# A nanobody against a bacteriocin immunity protein, mutant by mutant

The surface covered by this binder is mostly helical, with a few loop residues at its edge. It mixes oily side chains, aromatic rings and charged groups, so a binder has to satisfy both greasy and polar neighbors. The target is a bacteriocin immunity protein from Lactiplantibacillus pentosus, one of a class of proteins that protect bacteria from bacteriocins. The sequence shown may be one domain of it.

Target sequence: MDADAETLEQLIETAYQELVDNQQSISYKNGLKRMIHELRNGKGTQFVMIDLYHNFRENDMVPVMLPTNNQKLYQYTWHMLLLLREKELKNRHLISQLAETPTIFDPYL

The binder is a nanobody, a single antibody domain that makes contact mainly through three variable loops, CDR1, CDR2 and CDR3, held on a framework. Residues in both chains are numbered sequentially along the sequences shown.

Starting design: QVQLQESGGGLVQPGGSLRLSCAASGSISGYDFLGWYRQPPGKQREWVATINRGGNTAYADSVKGRFAISRDNAKNTVYLQMNDLKPEDTAVYYCNAFTIDDNSWGQGTQVTVSS

In the starting design, Phe33 in CDR1 lay against target residues Tyr76, His79, Met80 and Leu83. In CDR3, Phe98 covered Lys72, Gln75 and Tyr76, while Ile100 met Thr7 and Leu11, and its backbone hydrogen-bonded to Lys72. In CDR2, Thr50 hydrogen-bonded to His79, and Asn52 and Ala58 touched Leu83 and Leu82 respectively. From the framework, Lys64 formed a salt bridge with the target's Glu86. Both the structures and the changes in binding described here are computed, by a model that scores predicted interfaces, and none of them was measured.

1. The first mutant carried two swaps in the binder, Asn52 to Asp in CDR2 and Ile100 to Trp in CDR3. The paired substitution was predicted to enhance affinity for the target, and it became the best design so far. Asp52 kept the contact with the target's Leu83. Trp100 gave up Thr7 but held Leu11, added Lys72 and Leu73, and kept its backbone hydrogen bond to Lys72. The larger aromatic surface of Trp may have helped, though the two swaps were not separated.

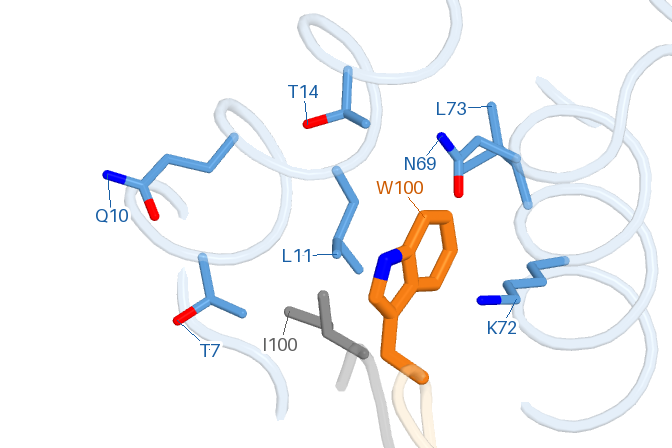
Close-up of Ile100 to Trp, with the old side chain in gray, the new one in orange and target residues including Leu11, Lys72 and Leu73 in blue. Dashes in these pictures mark polar contacts in a single prediction; the description keeps to bonds found in a majority of the models.

2. The next mutant combined Thr50 to Tyr in CDR2 with Trp100 to Tyr in CDR3. The interaction made by this variant was predicted to lose a great deal of strength against the best design so far, which stayed in place. Before the swaps, Thr50 touched the target's His79 and Leu83, and Trp100 covered Leu11, Lys72 and Leu73. Afterward the model gave no pose it could trust, so there are no new contacts to compare. Tyr is much bulkier than Thr and may have crowded position 50, but the loss cannot be pinned on either swap.

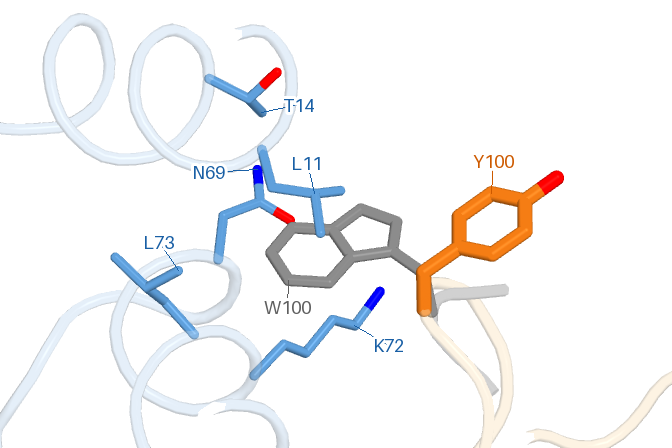
Close-up of Trp100 to Tyr, laid onto the earlier design's pose, with target residues Leu11, Lys72 and Leu73.

3. This mutant had a single swap in CDR3, Phe98 to Lys. It appeared, in the model, to impair binding to the target severely, and it was not carried forward. Phe98 had rested against the target's Gln75 and Tyr76, and with Lys98 the predicted placement was no longer reliable. A likely reason is that a charged chain without a ring is a poor substitute for an aromatic one beside Tyr76.

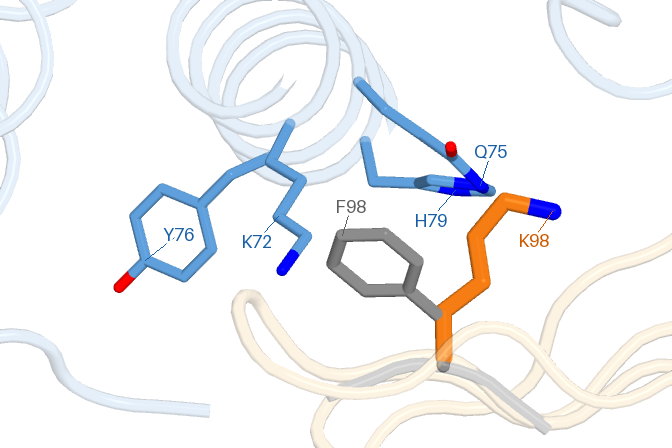
Close-up of Phe98 to Lys, laid onto the earlier design's pose, with target residues Lys72, Gln75, Tyr76 and His79.

4. Here Phe33 to Leu in CDR1 was paired with Phe98 to Arg in CDR3. The variant's predicted grip on the target was far looser than before, and the best design so far was kept. Phe33 had reached the target's Tyr76, His79, Met80 and Leu83, and Phe98 had covered Gln75 and Tyr76. No dependable pose came back. The pair removed two aromatic rings at once, which may explain the size of the drop, but the share owed to each is unknown.

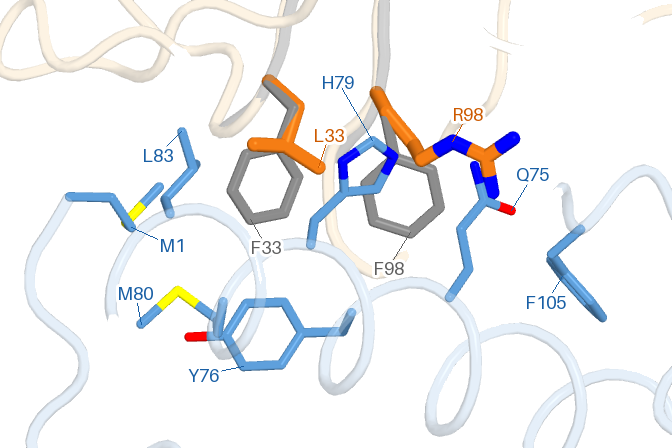
Close-up of Phe33 to Leu and Phe98 to Arg, laid onto the earlier design's pose, with target residues Gln75, Tyr76, His79, Met80 and Leu83.

5. The single swap in this mutant was Phe98 to Tyr in CDR3. Predicted affinity for the target after Phe98 to Tyr was greatly reduced, and the swap was dropped. Tyr keeps the ring of Phe and adds one hydroxyl, so this is a small chemical change at a site facing the target's Gln75 and Tyr76. Even so, the model could not settle on a binding pose, and the known contacts do not explain why.

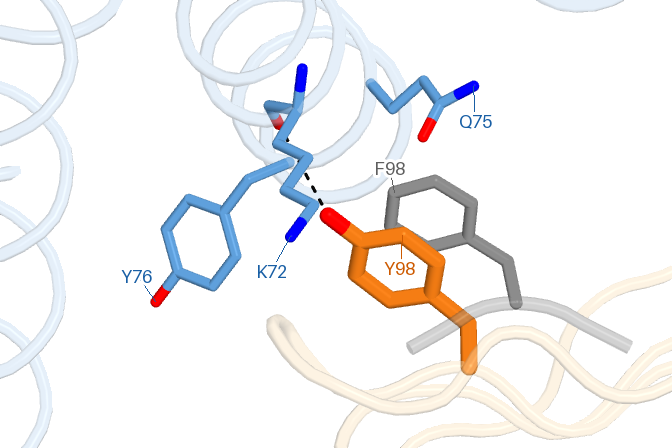
Close-up of Phe98 to Tyr, with target residues Lys72, Gln75 and Tyr76.

6. This mutant changed only CDR1, with Phe33 to Ser. The substitution was predicted to reduce affinity for the target by a wide margin, and the best design so far was unchanged. Phe33 had spread across the target's Tyr76, His79, Met80 and Leu83, and Ser33 left the model without a credible pose. Ser is small and polar, so it probably could not fill the space of an oily ring.

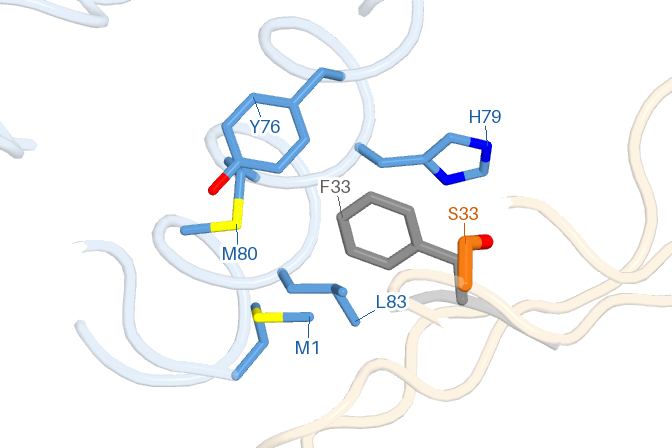
Close-up of Phe33 to Ser, laid onto the earlier design's pose, with target residues Tyr76, His79, Met80 and Leu83.

7. Two swaps came together here, Asn56 to Phe in CDR2 and Phe98 to Asn in CDR3. The interaction made by this variant was predicted to be much weaker than that of the best design so far, which was retained. Asn56 had made only light contact with the target's Leu83 and Lys87, whereas Phe98 sat firmly against Gln75 and Tyr76. The predicted pose was not trustworthy. Losing the ring at 98 is a plausible cause, but the new Phe56 was not tested alone.

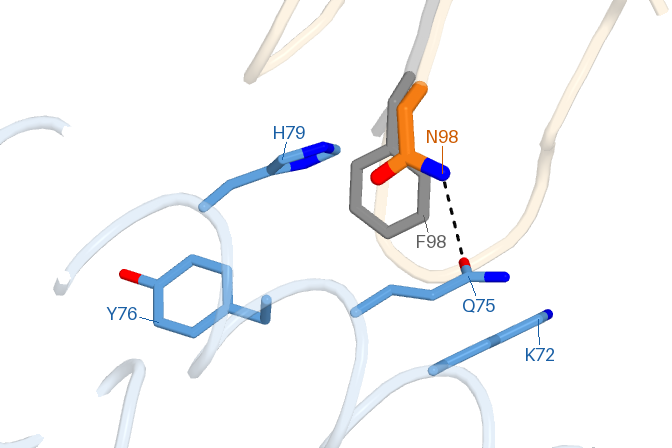
Close-up of Phe98 to Asn, with target residues Lys72, Gln75, Tyr76 and His79.

8. This mutant altered two CDR2 positions, Thr50 to Ile and Asp52 to Ser. Together they appeared, by the model's estimate, to impair binding to the target strongly, and neither was kept. Thr50 had touched the target's His79 and Leu83, and Asp52 had also met Leu83. No firm pose was found for the new pair. The earlier contacts do not show which swap did the harm, or why.

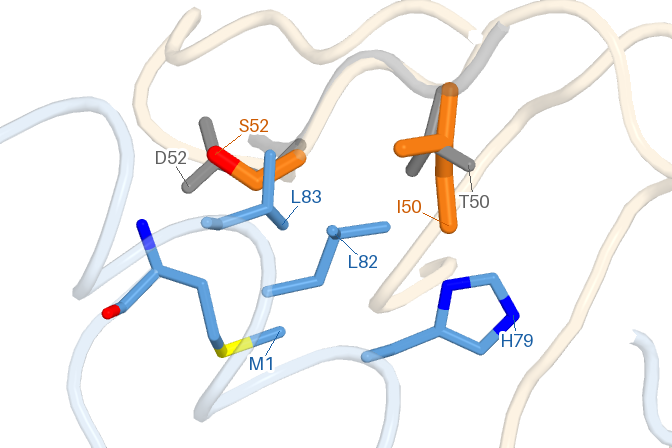
Close-up of Thr50 to Ile and Asp52 to Ser, laid onto the earlier design's pose, with target residues His79, Leu82 and Leu83.

9. Asp32 to Asn in CDR1 was joined here with Phe98 to Tyr in CDR3. The variant's grip on the target was predicted to be far looser than before, and the best design so far stood. Asp32 had only grazed the target's Tyr76, while Phe98 covered Gln75 and Tyr76. Again the pose was too uncertain to read. Phe98 to Tyr had already fared about this badly alone, so it may account for the loss, and the effect of Asn32 remains unknown.

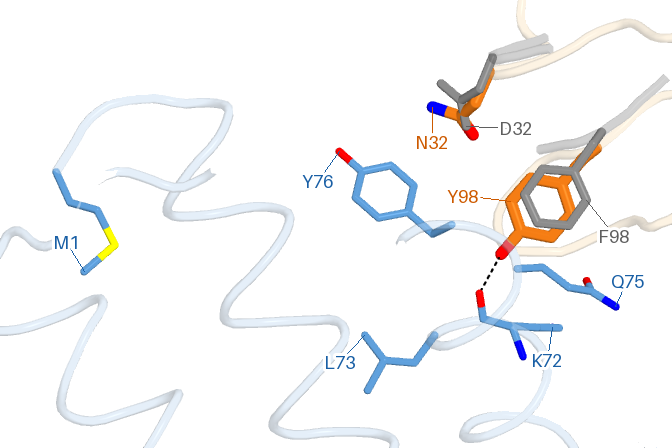
Close-up of Phe98 to Tyr and Asp32 to Asn, with target residues Lys72, Leu73, Gln75 and Tyr76.

10. In this mutant both swaps fell in CDR3, Phe98 to Ile and Trp100 to Asn. Predicted affinity for the target after the pair was reduced, plainly rather than drastically, and the swaps were discarded. Phe98 had covered the target's Gln75 and Tyr76, and Trp100 had covered Leu11, Lys72 and Leu73. The new side chains had no reliably modelled contacts. Losing two aromatic surfaces together is a reasonable explanation, but the pair cannot be split.

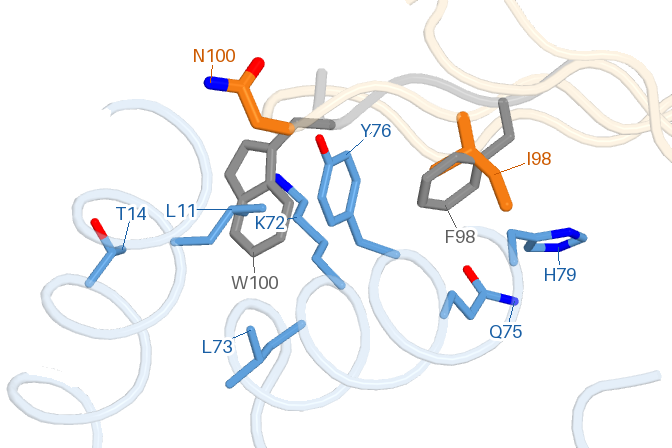
Close-up of Trp100 to Asn and Phe98 to Ile, with target residues Leu11, Lys72, Leu73, Gln75 and Tyr76.

11. The same two CDR3 positions changed again, this time with Phe98 to Thr and Trp100 to Asp. The double substitution was predicted to reduce affinity for the target heavily, and the best design so far remained. The contacts at stake were the same, Gln75 and Tyr76 for Phe98, and Leu11, Lys72 and Leu73 for Trp100. The model offered no pose worth interpreting. Two smaller, non-aromatic side chains probably covered less of the target, and any attraction between Asp100 and Lys72 did not make up for it.

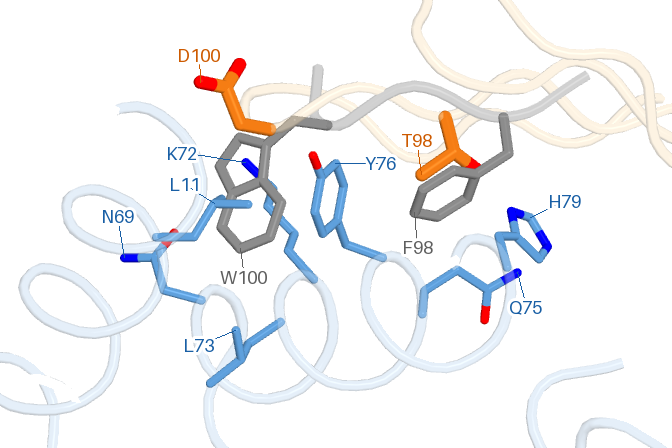
Close-up of Trp100 to Asp and Phe98 to Thr, with target residues Leu11, Lys72, Leu73, Gln75 and Tyr76.

12. This mutant joined Asp32 to Tyr in CDR1 with Asp52 to Glu in CDR2. The interaction made by the variant was predicted to lose strength against the best design so far, and it was set aside. Asp32 had brushed the target's Tyr76, and Asp52 had rested on Leu83. Glu preserves the charge of Asp on a longer chain, while Tyr replaces a charge with a bulky ring. Without a reliable pose, the contacts do not say which change mattered.

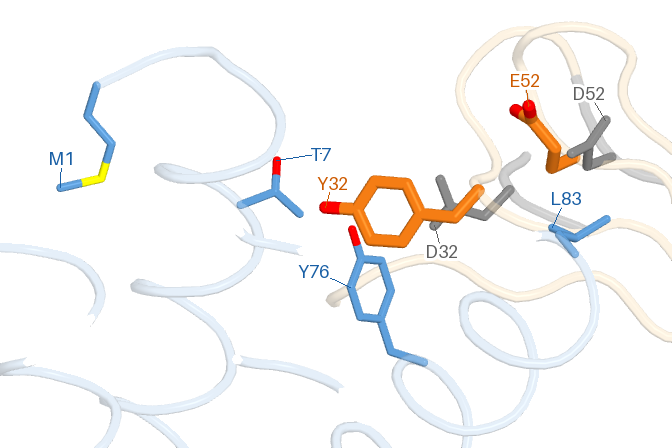
Close-up of Asp32 to Tyr and Asp52 to Glu, with target residues Thr7, Tyr76 and Leu83.

13. Two more CDR2 swaps were made together, Thr57 to Ser and Tyr59 to Ser. The pair appeared, in the model, to improve binding to the target, and this mutant became the best design so far. Ser57 kept the slight contact that Thr57 had with the target's Leu83 and Glu86. Tyr59 had no lasting contact with the target, and Ser59 only skimmed Glu86. Such small differences do not explain the gain, and the two swaps were not tested apart.

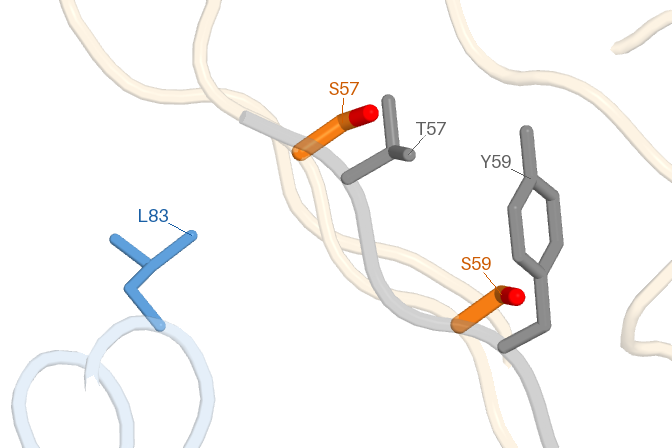
Close-up of Thr57 to Ser and Tyr59 to Ser, with target residue Leu83.

14. Phe33 to Leu in CDR1 was now made by itself. The variant's grip on the target was predicted to be looser than before, so Phe33 stayed. Leu33 still met the target's Tyr76 and His79 but lost Met80 and Leu83. The whole pose shifted. The binder's Asp32 gained a hydrogen bond to Thr7 and Trp47 gained contact with His79, but the backbone of Trp100 lost its hydrogen bond to Lys72. The smaller, ringless Leu probably covers too little of this patch.

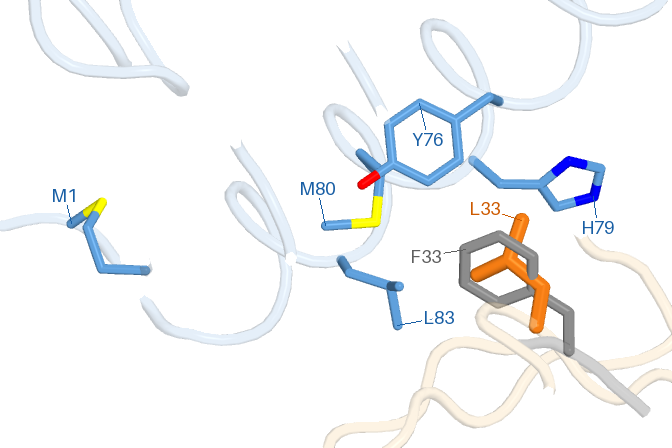
Close-up of Phe33 to Leu, with target residues Tyr76, His79, Met80 and Leu83.

15. This mutant had one swap in CDR3, Phe98 to Trp. Predicted affinity for the target after Phe98 to Trp was greatly improved, and it became the best design so far. Phe98 had touched Gln75 and Tyr76. Trp98 kept both, reached Lys72 and His79 as well, and added a hydrogen bond to Gln75. The likely reason is that Trp offers a larger aromatic surface and can also form a hydrogen bond, which Phe's side chain cannot.

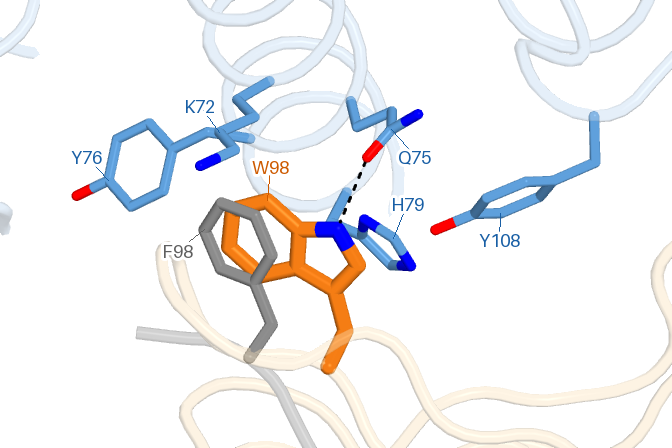
Close-up of Phe98 to Trp, with target residues Lys72, Gln75, Tyr76 and His79.

16. The swap here was Ala58 to Gly in CDR2. The substitution was predicted to reduce affinity for the target, and Ala58 was kept. Ala58 had lain against the target's Leu83 and Glu86, and Gly58 met them only faintly. Thr50 picked up a contact with Leu83, but that did not offset the loss. Gly lacks the methyl group of Ala, which probably explains the thinner contact.

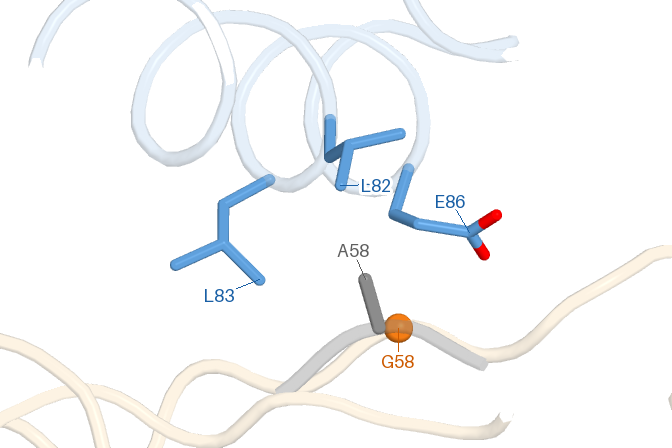
Close-up of Ala58 to Gly, with target residues Leu82, Leu83 and Glu86.

17. The last mutant paired Asn56 to Asp in CDR2 with Trp100 to Arg in CDR3. The interaction made by the variant was predicted to keep about the same strength as the best design so far, which was not replaced. Asp56 formed a salt bridge with the target's Lys87, where Asn56 had only lightly touched Met1 and Leu83. Arg100 gained a hydrogen bond to Gln10 and kept Leu11 and the backbone hydrogen bond to Lys72, but lost the broader contact with Asn69, Lys72 and Leu73. The new polar contacts may have balanced the lost aromatic ones.

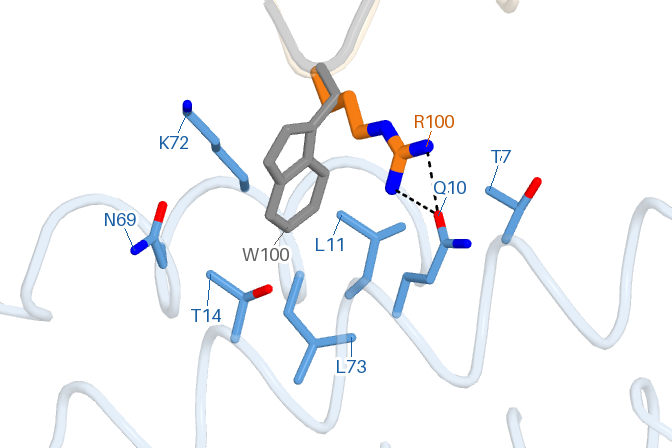
Close-up of Trp100 to Arg, with target residues Gln10, Leu11, Asn69, Lys72 and Leu73.

The overall best was therefore the fifteenth mutant, which carried Asp52, Ser57, Ser59, Trp98 and Trp100. It was predicted to bind far better than the starting design, and its modelled interface was confident.

Final design: QVQLQESGGGLVQPGGSLRLSCAASGSISGYDFLGWYRQPPGKQREWVATIDRGGNSASADSVKGRFAISRDNAKNTVYLQMNDLKPEDTAVYYCNAWTWDDNSWGQGTQVTVSS

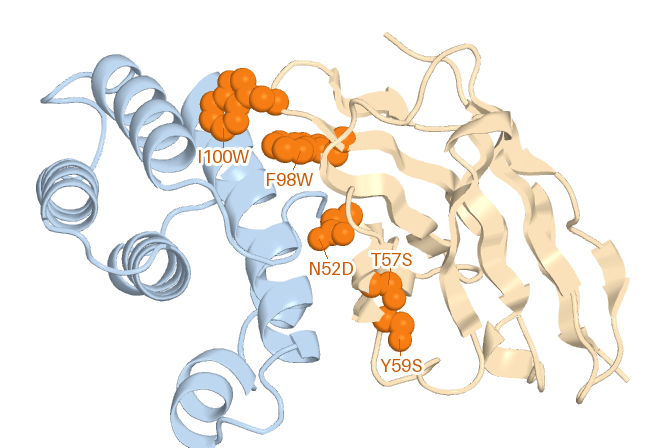
The whole final complex, with the target in pale blue, the binder in pale orange and the side chains that differ from the start as orange spheres.

What this target wants from a binder, as far as the predictions go, is first of all a large aromatic side chain at position 98, facing the target's Lys72, Gln75, Tyr76 and His79. Trp was favored over Phe there, and Lys and Tyr each did badly alone, so an aromatic ring by itself is not enough. Position 33 calls for Phe against Tyr76, His79, Met80 and Leu83, since both Leu and Ser were predicted to weaken binding when tried alone.

Position 100 is less settled. Trp covers Leu11, Asn69, Lys72 and Leu73, but Arg held its own when it came with Asp56, and the losses with Tyr, Asn and Asp all came alongside other swaps. In CDR2, Ala58 is worth keeping over Gly for its small oily contact with Leu83 and Glu86. Changes at 50 and 52 are best approached with caution, because the setbacks there came only in combinations. Ser57 and Ser59 were favored as a pair, for reasons the contacts do not reveal.

At the edge, charge can be matched with charge: the final model pairs the binder's Asp61 with Arg85 and its Lys64 with Glu86, and Asp56 could reach Lys87. The predictions advise most clearly against shrinking Phe33 or giving up the large aromatic at 98.